The target is a CheW protein from Aurantimonadaceae, or possibly one domain of it: MLAQTFDTADLHEAAIEIIAFEIGGQQFCVRTTAVREIRGWSKSTPLPGSPHEVMGMMNLRGSIIPIVNMASKLGMAPSEPDARSAVIVAEVQSAVIGLLVDRVADILTVEAKVVQPTPEMRGSFTGGYVTGVLATAQGMICFLDLDRMFAGFTLDEEAA

The starting design is an 87-residue minibinder: MRAEVARVIIERVAEQAREVVGRDVTGFSISVSPRLVSLARRLDDGTTIRALGFVDEEEDGFYYSLLLAVRFPDGEVEVRLTEEYER

Modelled complex:
């Protein structure tokens, strides 16, 4: 068993609760414990000098939160957001980041032990940010490691 | 989470589930943690209902964001809403 390759191995609980969402036709998920709220997409202007994956900003009760295009962050072909798009507001280490996804797909509770190691290889979109996979009746869901994805993102909103 | 906050969210979920399903839904499995209320129900026809209430409590009120996902055998519905309460 390669359970030590999954971040979920730290949990005492037998089950984990996740939100599944779609990016570029692929399903991904994060744990509900990482999520602060979910909102619909509204177009806005990113701050000057923002990284290209930042699609805009949102005001979360007085705090200005960057909205990151997750397709761009994962190296996938970008698509324009539409009415089905969602912003998953996540707490990543000490930062709050809006994750723009194509849509929210499902809420699931699964046992941590059924999460499989990431299959080696086949797509660039599974590079270092996916820590495990879950097979469901509707297909494969990839666990994202938000800490790894956004390492160093917090106070260093890229100088430009 | 304060019990009164959890009750508000649970009642709101039940209300939204009724609107989507077209009848009262009871018998939710409910899990409450400091920042999250989670509800689940599977109906006899195979319909599944999942809801998450993400909570931000303050001394004189609270804010929550609700995600409700209903999966019928032949379709699905998602509801998202946010509300703020003051004591």
């Amino acid at each position: 068993m390669l359970a030590q390759t999954f971040d979920t191995a730290d949990l005492h609980e037998a089950a984990i609760e996740i939100i599944a969402f779609e990016i570029g036709g692929q399903q991904f998920c994060v744990r509900t414990t990482a999520v602060r709220e979910i909102r619909g997409w509204s177009k806005s202007t990113p701050l000057p000098g923002s990284p290209h994956e930042v699609m805009g900003m949102m005001n979360l009760r007085g705090s200005i939160i960057p909205i990151v295009n997750m397709a761009s962050k994962l190296g996938m072909a970008p698509s324009e957001p539409d009415a089905r798009s969602a912003v998953i507001v996540a707490e990543v280490q000490s930062a709050v980041i809006g994750l723009l996804v194509d849509r929210v797909a499902d809420i699931l509770t699964v046992e941590a032990k059924v999460v499989q190691p990431t299959p080696e290889m086949r797509g660039s979109f599974t590079g270092g940010y996916v820590t495990g996979v879950l097979a469901t009746a509707q297909g494969m869901i990839c666990f994202l490691d938000l800490d790894r994805m956004f390492a160093g993102f917090t106070l260093d909103e890229e100088a430009a | 989470m304060r019990a009164e906050v959890a009750r508000v969210i649970i009642e709101r979920v039940a209300e939204q589930a009724r609107e989507v399903v077209g009848r009262d839904v009871t018998g939710f499995s409910i899990s409450v943690s400091p920042r999250l209320v989670s509800l689940a129900r599977r109906l006899d026809d195979g319909t599944t209902i999942r809801a998450l209430g993400f909570v931000d409590e303050e001394e004189d009120g609270f804010y929550y964001s609700l995600l409700l996902a209903v999966r019928f055998p032949d379709g699905e519905v998602e509801v998202r809403l946010t509300e703020e309460y003051e004591r």

The site is made mostly of β-strands. On the target, I19, V35, I38, V104 and I107 offer a hydrophobic surface, accompanied by the charged side chains of E17, R36, E37, R39, R61 and D106. The binder meets it with strands of its own, laying L52, F54 and L67 on the nonpolar residues while R50, D56 and R71 pair with opposite charges. Every structure and every verdict on binding here comes from computation rather than measurement.

The first round combines R50T/L52Q/S65R, and the variant ranks worse than its parent sequence, the best design so far. Binder R50 originally forms a salt bridge with target E17 and hydrogen bonds with T109 and the I107 backbone. Binder L52 rests on target E17, I19, T32 and I107, and binder S65 bonds to the backbone of target I38. The variant cannot be placed reliably, and the loss cannot be assigned to any one replacement.

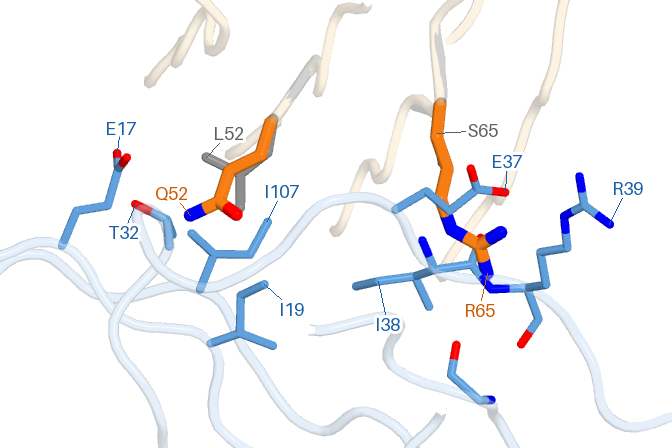
S65R and L52Q overlaid on the parent pose near target I19, E37, I38 and I107, with old side chains gray, new ones orange and target residues blue. Only one of the repeated predictions is pictured each time, with dashes for its possible hydrogen bonds; a bond that most other predictions lack is treated as absent in the text.

Next comes L52Y alone, which is predicted to bind worse. The model finds no dependable arrangement for the complex. Tyrosine is larger and flatter than leucine and ends in a hydroxyl, so it may fit poorly against target I19 and I107.

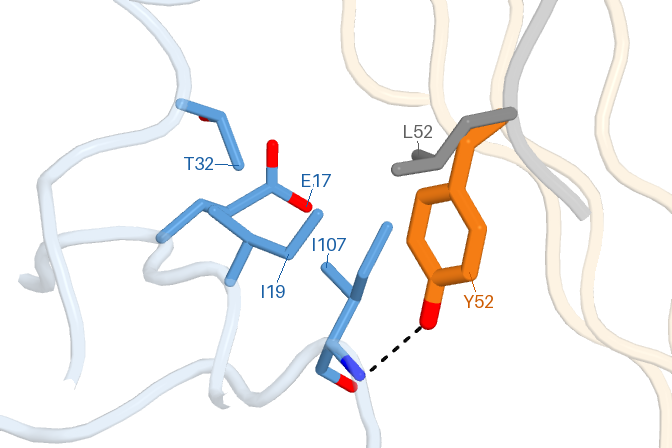
L52Y beside target E17, I19, T32 and I107.

L67F, in the binder's fourth strand, is predicted to be neutral. Phenylalanine covers target I38, V104 and I107 just as leucine does, and elsewhere binder D56 gains a salt bridge with target R36. This patch appears to accept a larger hydrophobic group without rewarding it, and the parent sequence keeps leucine.

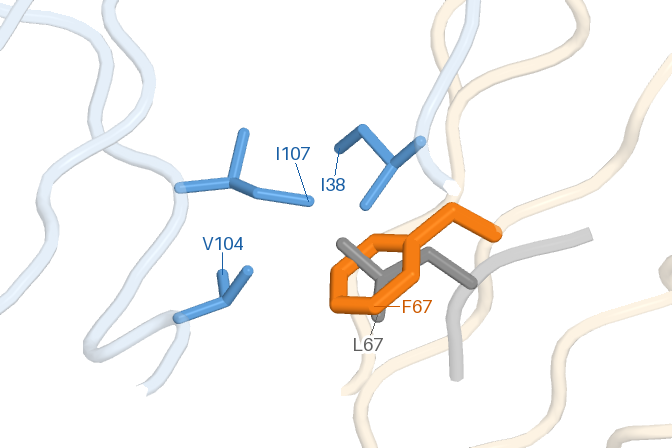
L67F with target I38, V104 and I107.

With L52R, the design is less likely to bind, by the model. Leucine's packing gives way to an uncertain pose. A plausible reason is that arginine brings a long, strongly hydrated side chain to a largely nonpolar spot, a cost that nearby target E17 may not offset.

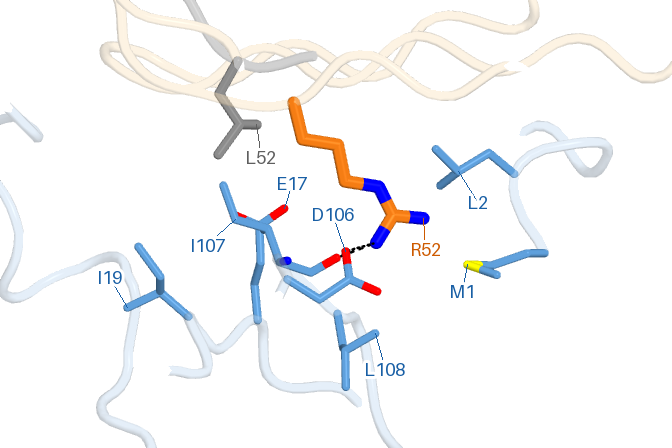
L52R with target residues including E17, I19, D106 and I107.

Round five makes L36F in the second strand, and it ranks worse. The leucine only grazes target E17 and T32, yet with phenylalanine the binder has no well-defined position on the target. Such faint original contacts do not explain the result.

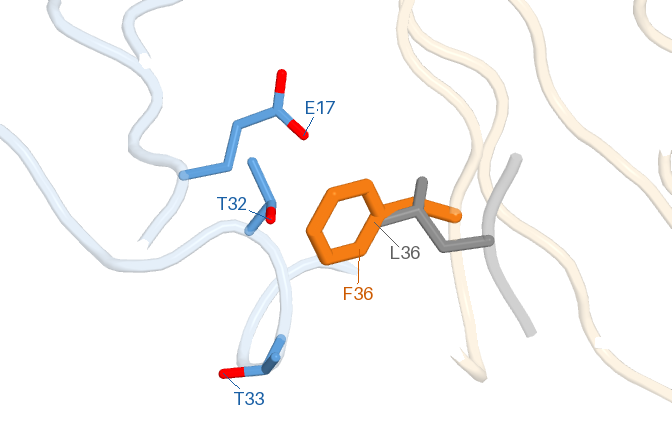
L36F near target E17, T32 and T33.

L52M is predicted to be deleterious. Methionine is hydrophobic and close to leucine in size, but the model no longer settles on a bound arrangement. Taken with tyrosine and arginine, this suggests that the surface around target I19, T32 and I107 favors leucine's compact, branched shape as well as its nonpolar character.

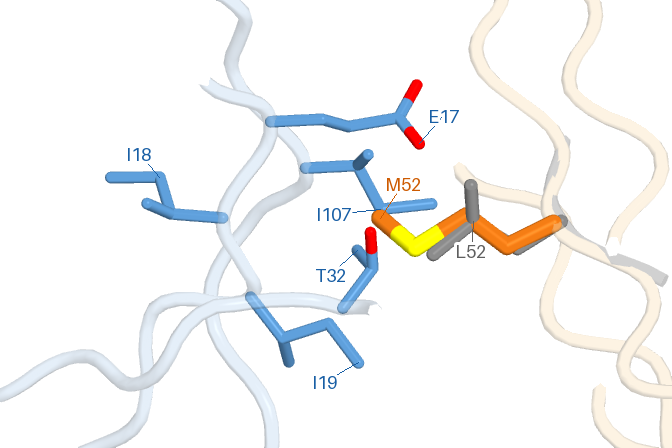
L52M superimposed on the parent pose, among target E17, I19, T32 and I107.

The replacement F54Q makes the modelled interface deteriorate. In the parent sequence, this third-strand ring lies across target V35, R36 and E37, whereas glutamine's contacts cannot be assigned with confidence. Even charged residues have aliphatic stems on which a ring can rest, and a flexible amide is probably a poor substitute for that broad face.

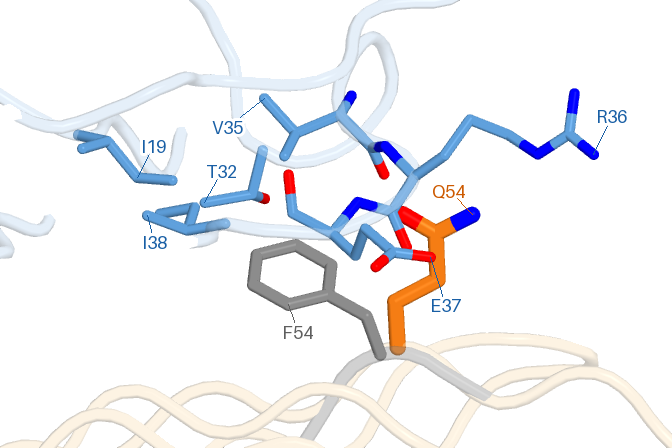
F54Q laid onto the parent pose beside target V35, R36, E37 and I38.

In round eight, S38N ranks worse. Binder S38, in the second strand, hydrogen bonds to target E17, and the variant yields no trustworthy pose. Asparagine can also donate a hydrogen bond, but its donor sits farther from the backbone, so the likely difficulty is one of geometry.

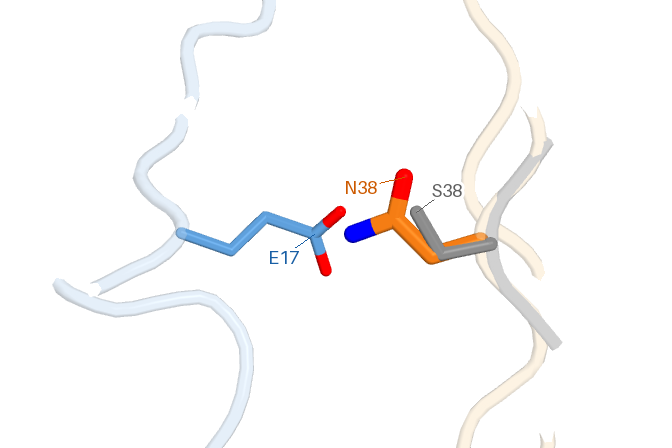
S38N overlaid on the parent pose, with target E17.

Y63K is predicted to bind worse. From the fourth strand, the tyrosine hydrogen bonds to target E37 and R39 and leans on E37 and R61. With lysine, the docking becomes uncertain. Lysine could in principle pair with the glutamate, but it lacks the ring and brings positive charge toward the target's arginines, either of which may count against it.

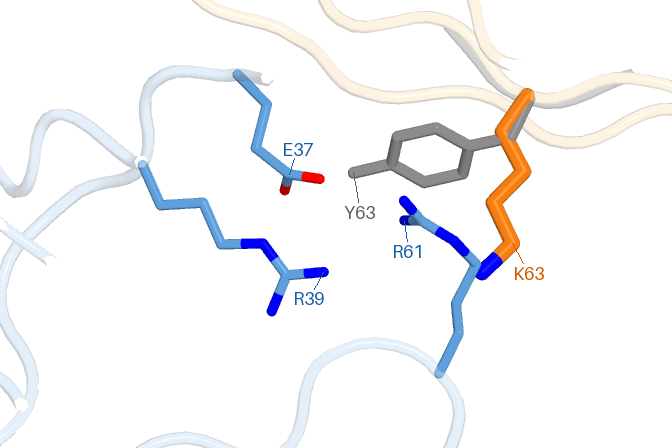
Y63K superimposed on the parent pose near target E37, R39 and R61.

R50F leaves the design less likely to bind, by the model, and without a reliable placement. Phenylalanine might still cover target I107, but its side chain cannot reproduce arginine's salt bridge to target E17 or its hydrogen bonds. Nonpolar contact alone seems insufficient here. The starting design is still the parent sequence.

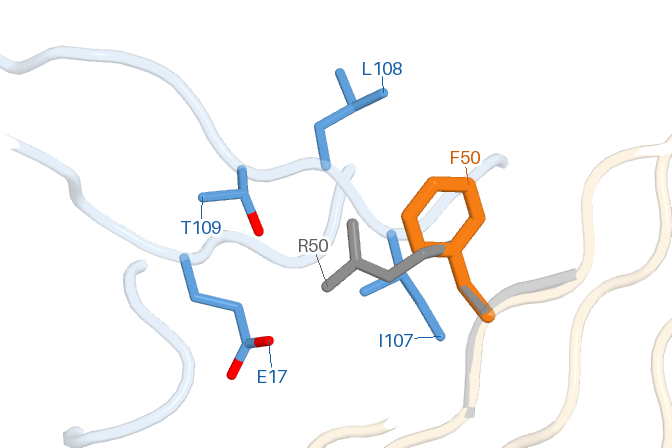
R50F laid onto the parent pose, with target E17, I107, L108 and T109.

Round eleven combines A3P/R42V/T48I, and the variant ranks far better. These positions lie in the binder's first helix, second strand and third strand, and none holds a steady contact with the target before or after. The pose shifts, however. Binder L67 now reaches target I19, and binder A69 and V77 settle against target D106. In exchange, binder R50 loses its bond to the target I107 backbone, and binder S65 no longer rests on target E37.

Valine and isoleucine are well suited to β-strands, and proline is often tolerated at the start of a helix, so the effect may come through the binder's own fold. That is an inference, and no single replacement can take the credit. All three enter the parent sequence.

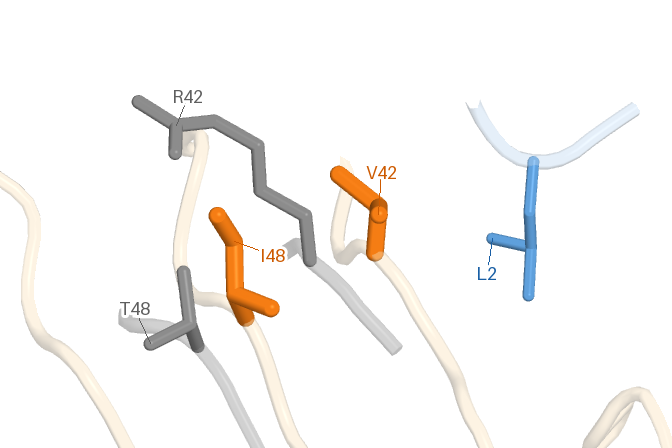
R42V and T48I, with target L2.

On this background, S33R is predicted to bind better and is carried forward. The first-strand serine has no lasting contact with the target, while arginine brushes target E17, T32 and T33. A positive charge near that glutamate may help, but no salt bridge appears, and these light contacts explain the gain only in part.

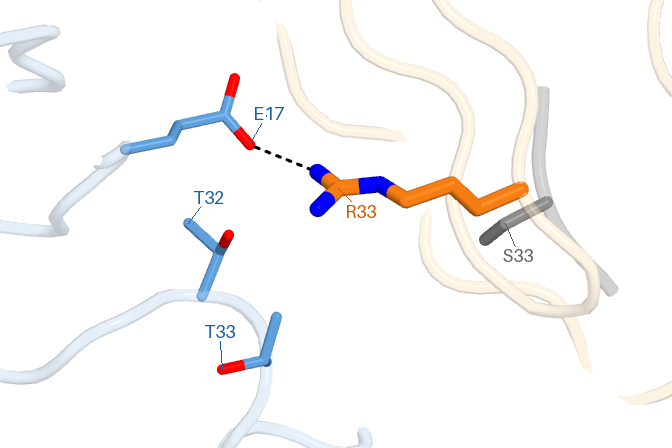
S33R near target E17, T32 and T33.

Y63I then ranks far worse. In the current parent sequence, the tyrosine's steady contact is with target R61, and the isoleucine variant has no convincing bound pose. An aromatic ring can lie flat against an arginine, a geometry that a branched aliphatic group is unlikely to match.

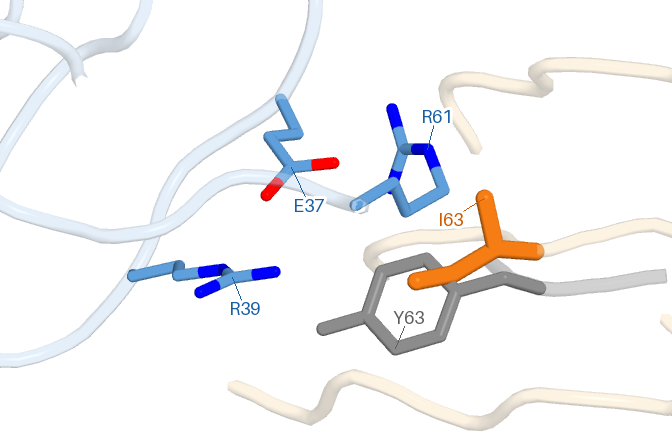
Y63I with target E37, R39 and R61.

Y63V, in round fourteen, is predicted to be strongly deleterious. Valine is shorter still, and the model again cannot position the binder with confidence. Lysine, isoleucine and valine all remove the phenolic ring, so its reach and flat surface beside target R61 are the simplest shared explanation.

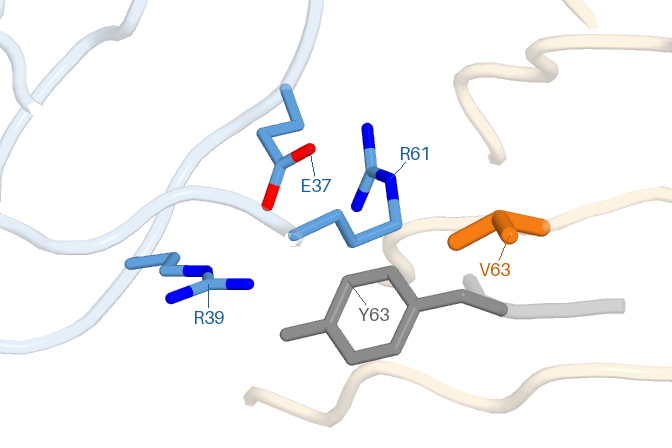
Y63V beside target E37, R39 and R61.

With E83N, in the fifth strand, the modelled interface improves. The binder's glutamate forms a salt bridge with target R39 but also sits close to the like charge of target E37. Asparagine stays against R39 and adds a hydrogen bond to the target I38 backbone, while binder S65 regains its contact with target E37. Relief of repulsion and the new bond apparently outweigh the lost ion pair. N83 joins the parent sequence.

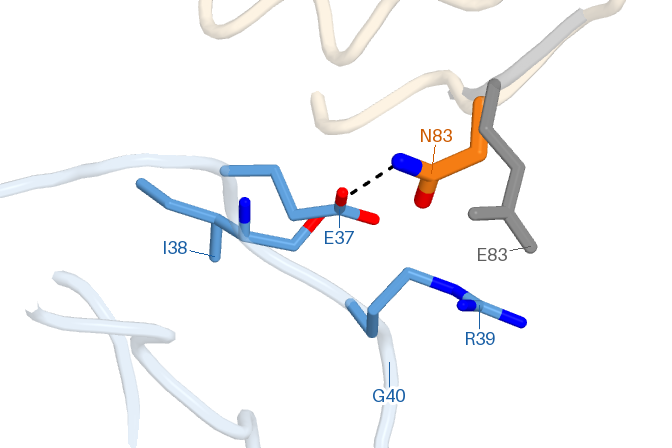
E83N with target E37, I38, R39 and G40.

L81E, on the same strand, ranks about the same. Leucine lies against target I38 and R39, whereas glutamate only skims them, along with target G40, A86 and V104. Contact with target I38 also passes from binder F54 to binder L67. This redistribution may compensate for the lighter packing, but the replacement is not kept.

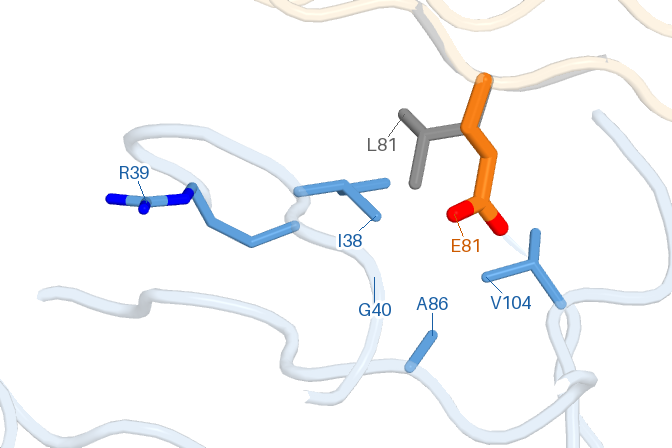
L81E among target I38, R39, G40, A86 and V104.

The loop replacement R35H is predicted to be neutral. Binder R35 lies near the like-charged target R36, and histidine removes that pairing without making a steady contact of its own. Repulsion in a loop may cost little when the side chains can move and water screens them. The parent sequence retains arginine.

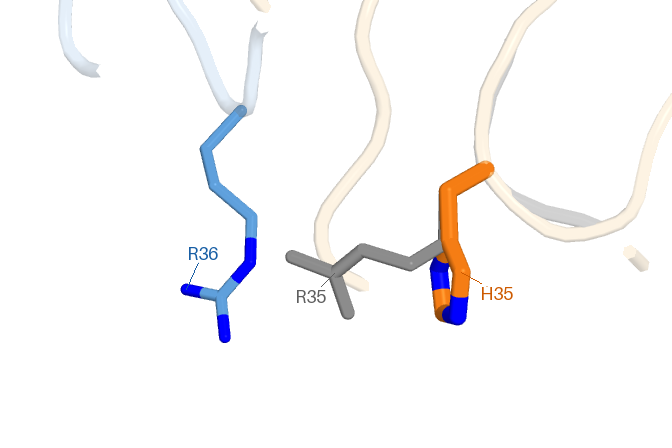
R35H near target R36.

A69S leaves the ranking essentially unchanged. Alanine, in the fourth strand, sits against target D106 and I107. Serine keeps the contact with I107 and hydrogen bonds to D106. The new bond may only repay the cost of taking the hydroxyl out of water, and alanine stays.

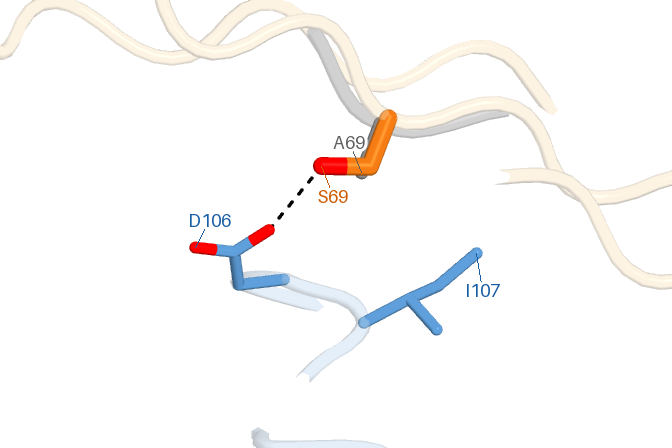
A69S with target D106 and I107.

The best design overall carries A3P/S33R/R42V/T48I/E83N, ranks far better than the start and has a confidently predicted interface: MRPEVARVIIERVAEQAREVVGRDVTGFSISVRPRLVSLARVLDDGTIIRALGFVDEEEDGFYYSLLLAVRFPDGEVEVRLTNEYER

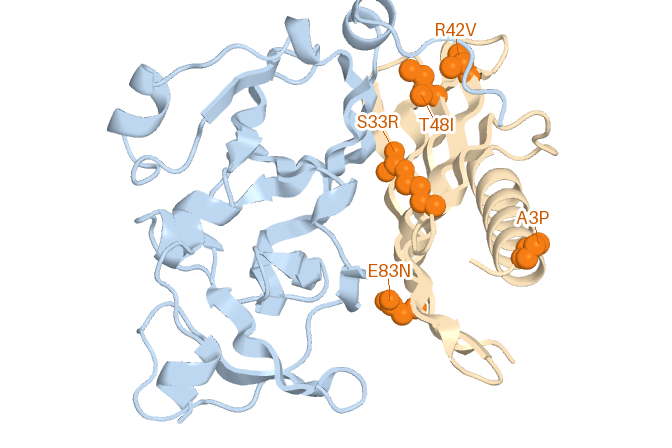
The whole final complex, with the target pale blue, the binder pale orange and the side chains that differ from the start as orange spheres.

Against this target, the predictions favor a sheet with a closely fitted hydrophobic center. Binder position 52 prefers leucine against target I19 and I107, position 54 favors phenylalanine across target V35 to I38, and position 63 favors tyrosine beside target R61. Binder position 67 accepts leucine or phenylalanine over target V104 and I107, and position 69 accepts alanine or serine.

Around that center, the favored polar groups have specific partners: binder S38 with target E17, binder R50 with target T109, and binder S65 and N83 with the target I38 backbone. Salt bridges from binder D56 to target R61 and from binder R71 to target D106 are present in both the starting and final designs, though neither is tested by replacement. The predictions also favor arginine at binder position 33 and, as a group, P3, V42 and I48, which make no steady contact with the target. On the binder, they advise against reshaping L52, removing the rings at 54 and 63, enlarging L36 or S38, exchanging R50 for a nonpolar ring, or leaving an acid at position 83 beside target E37.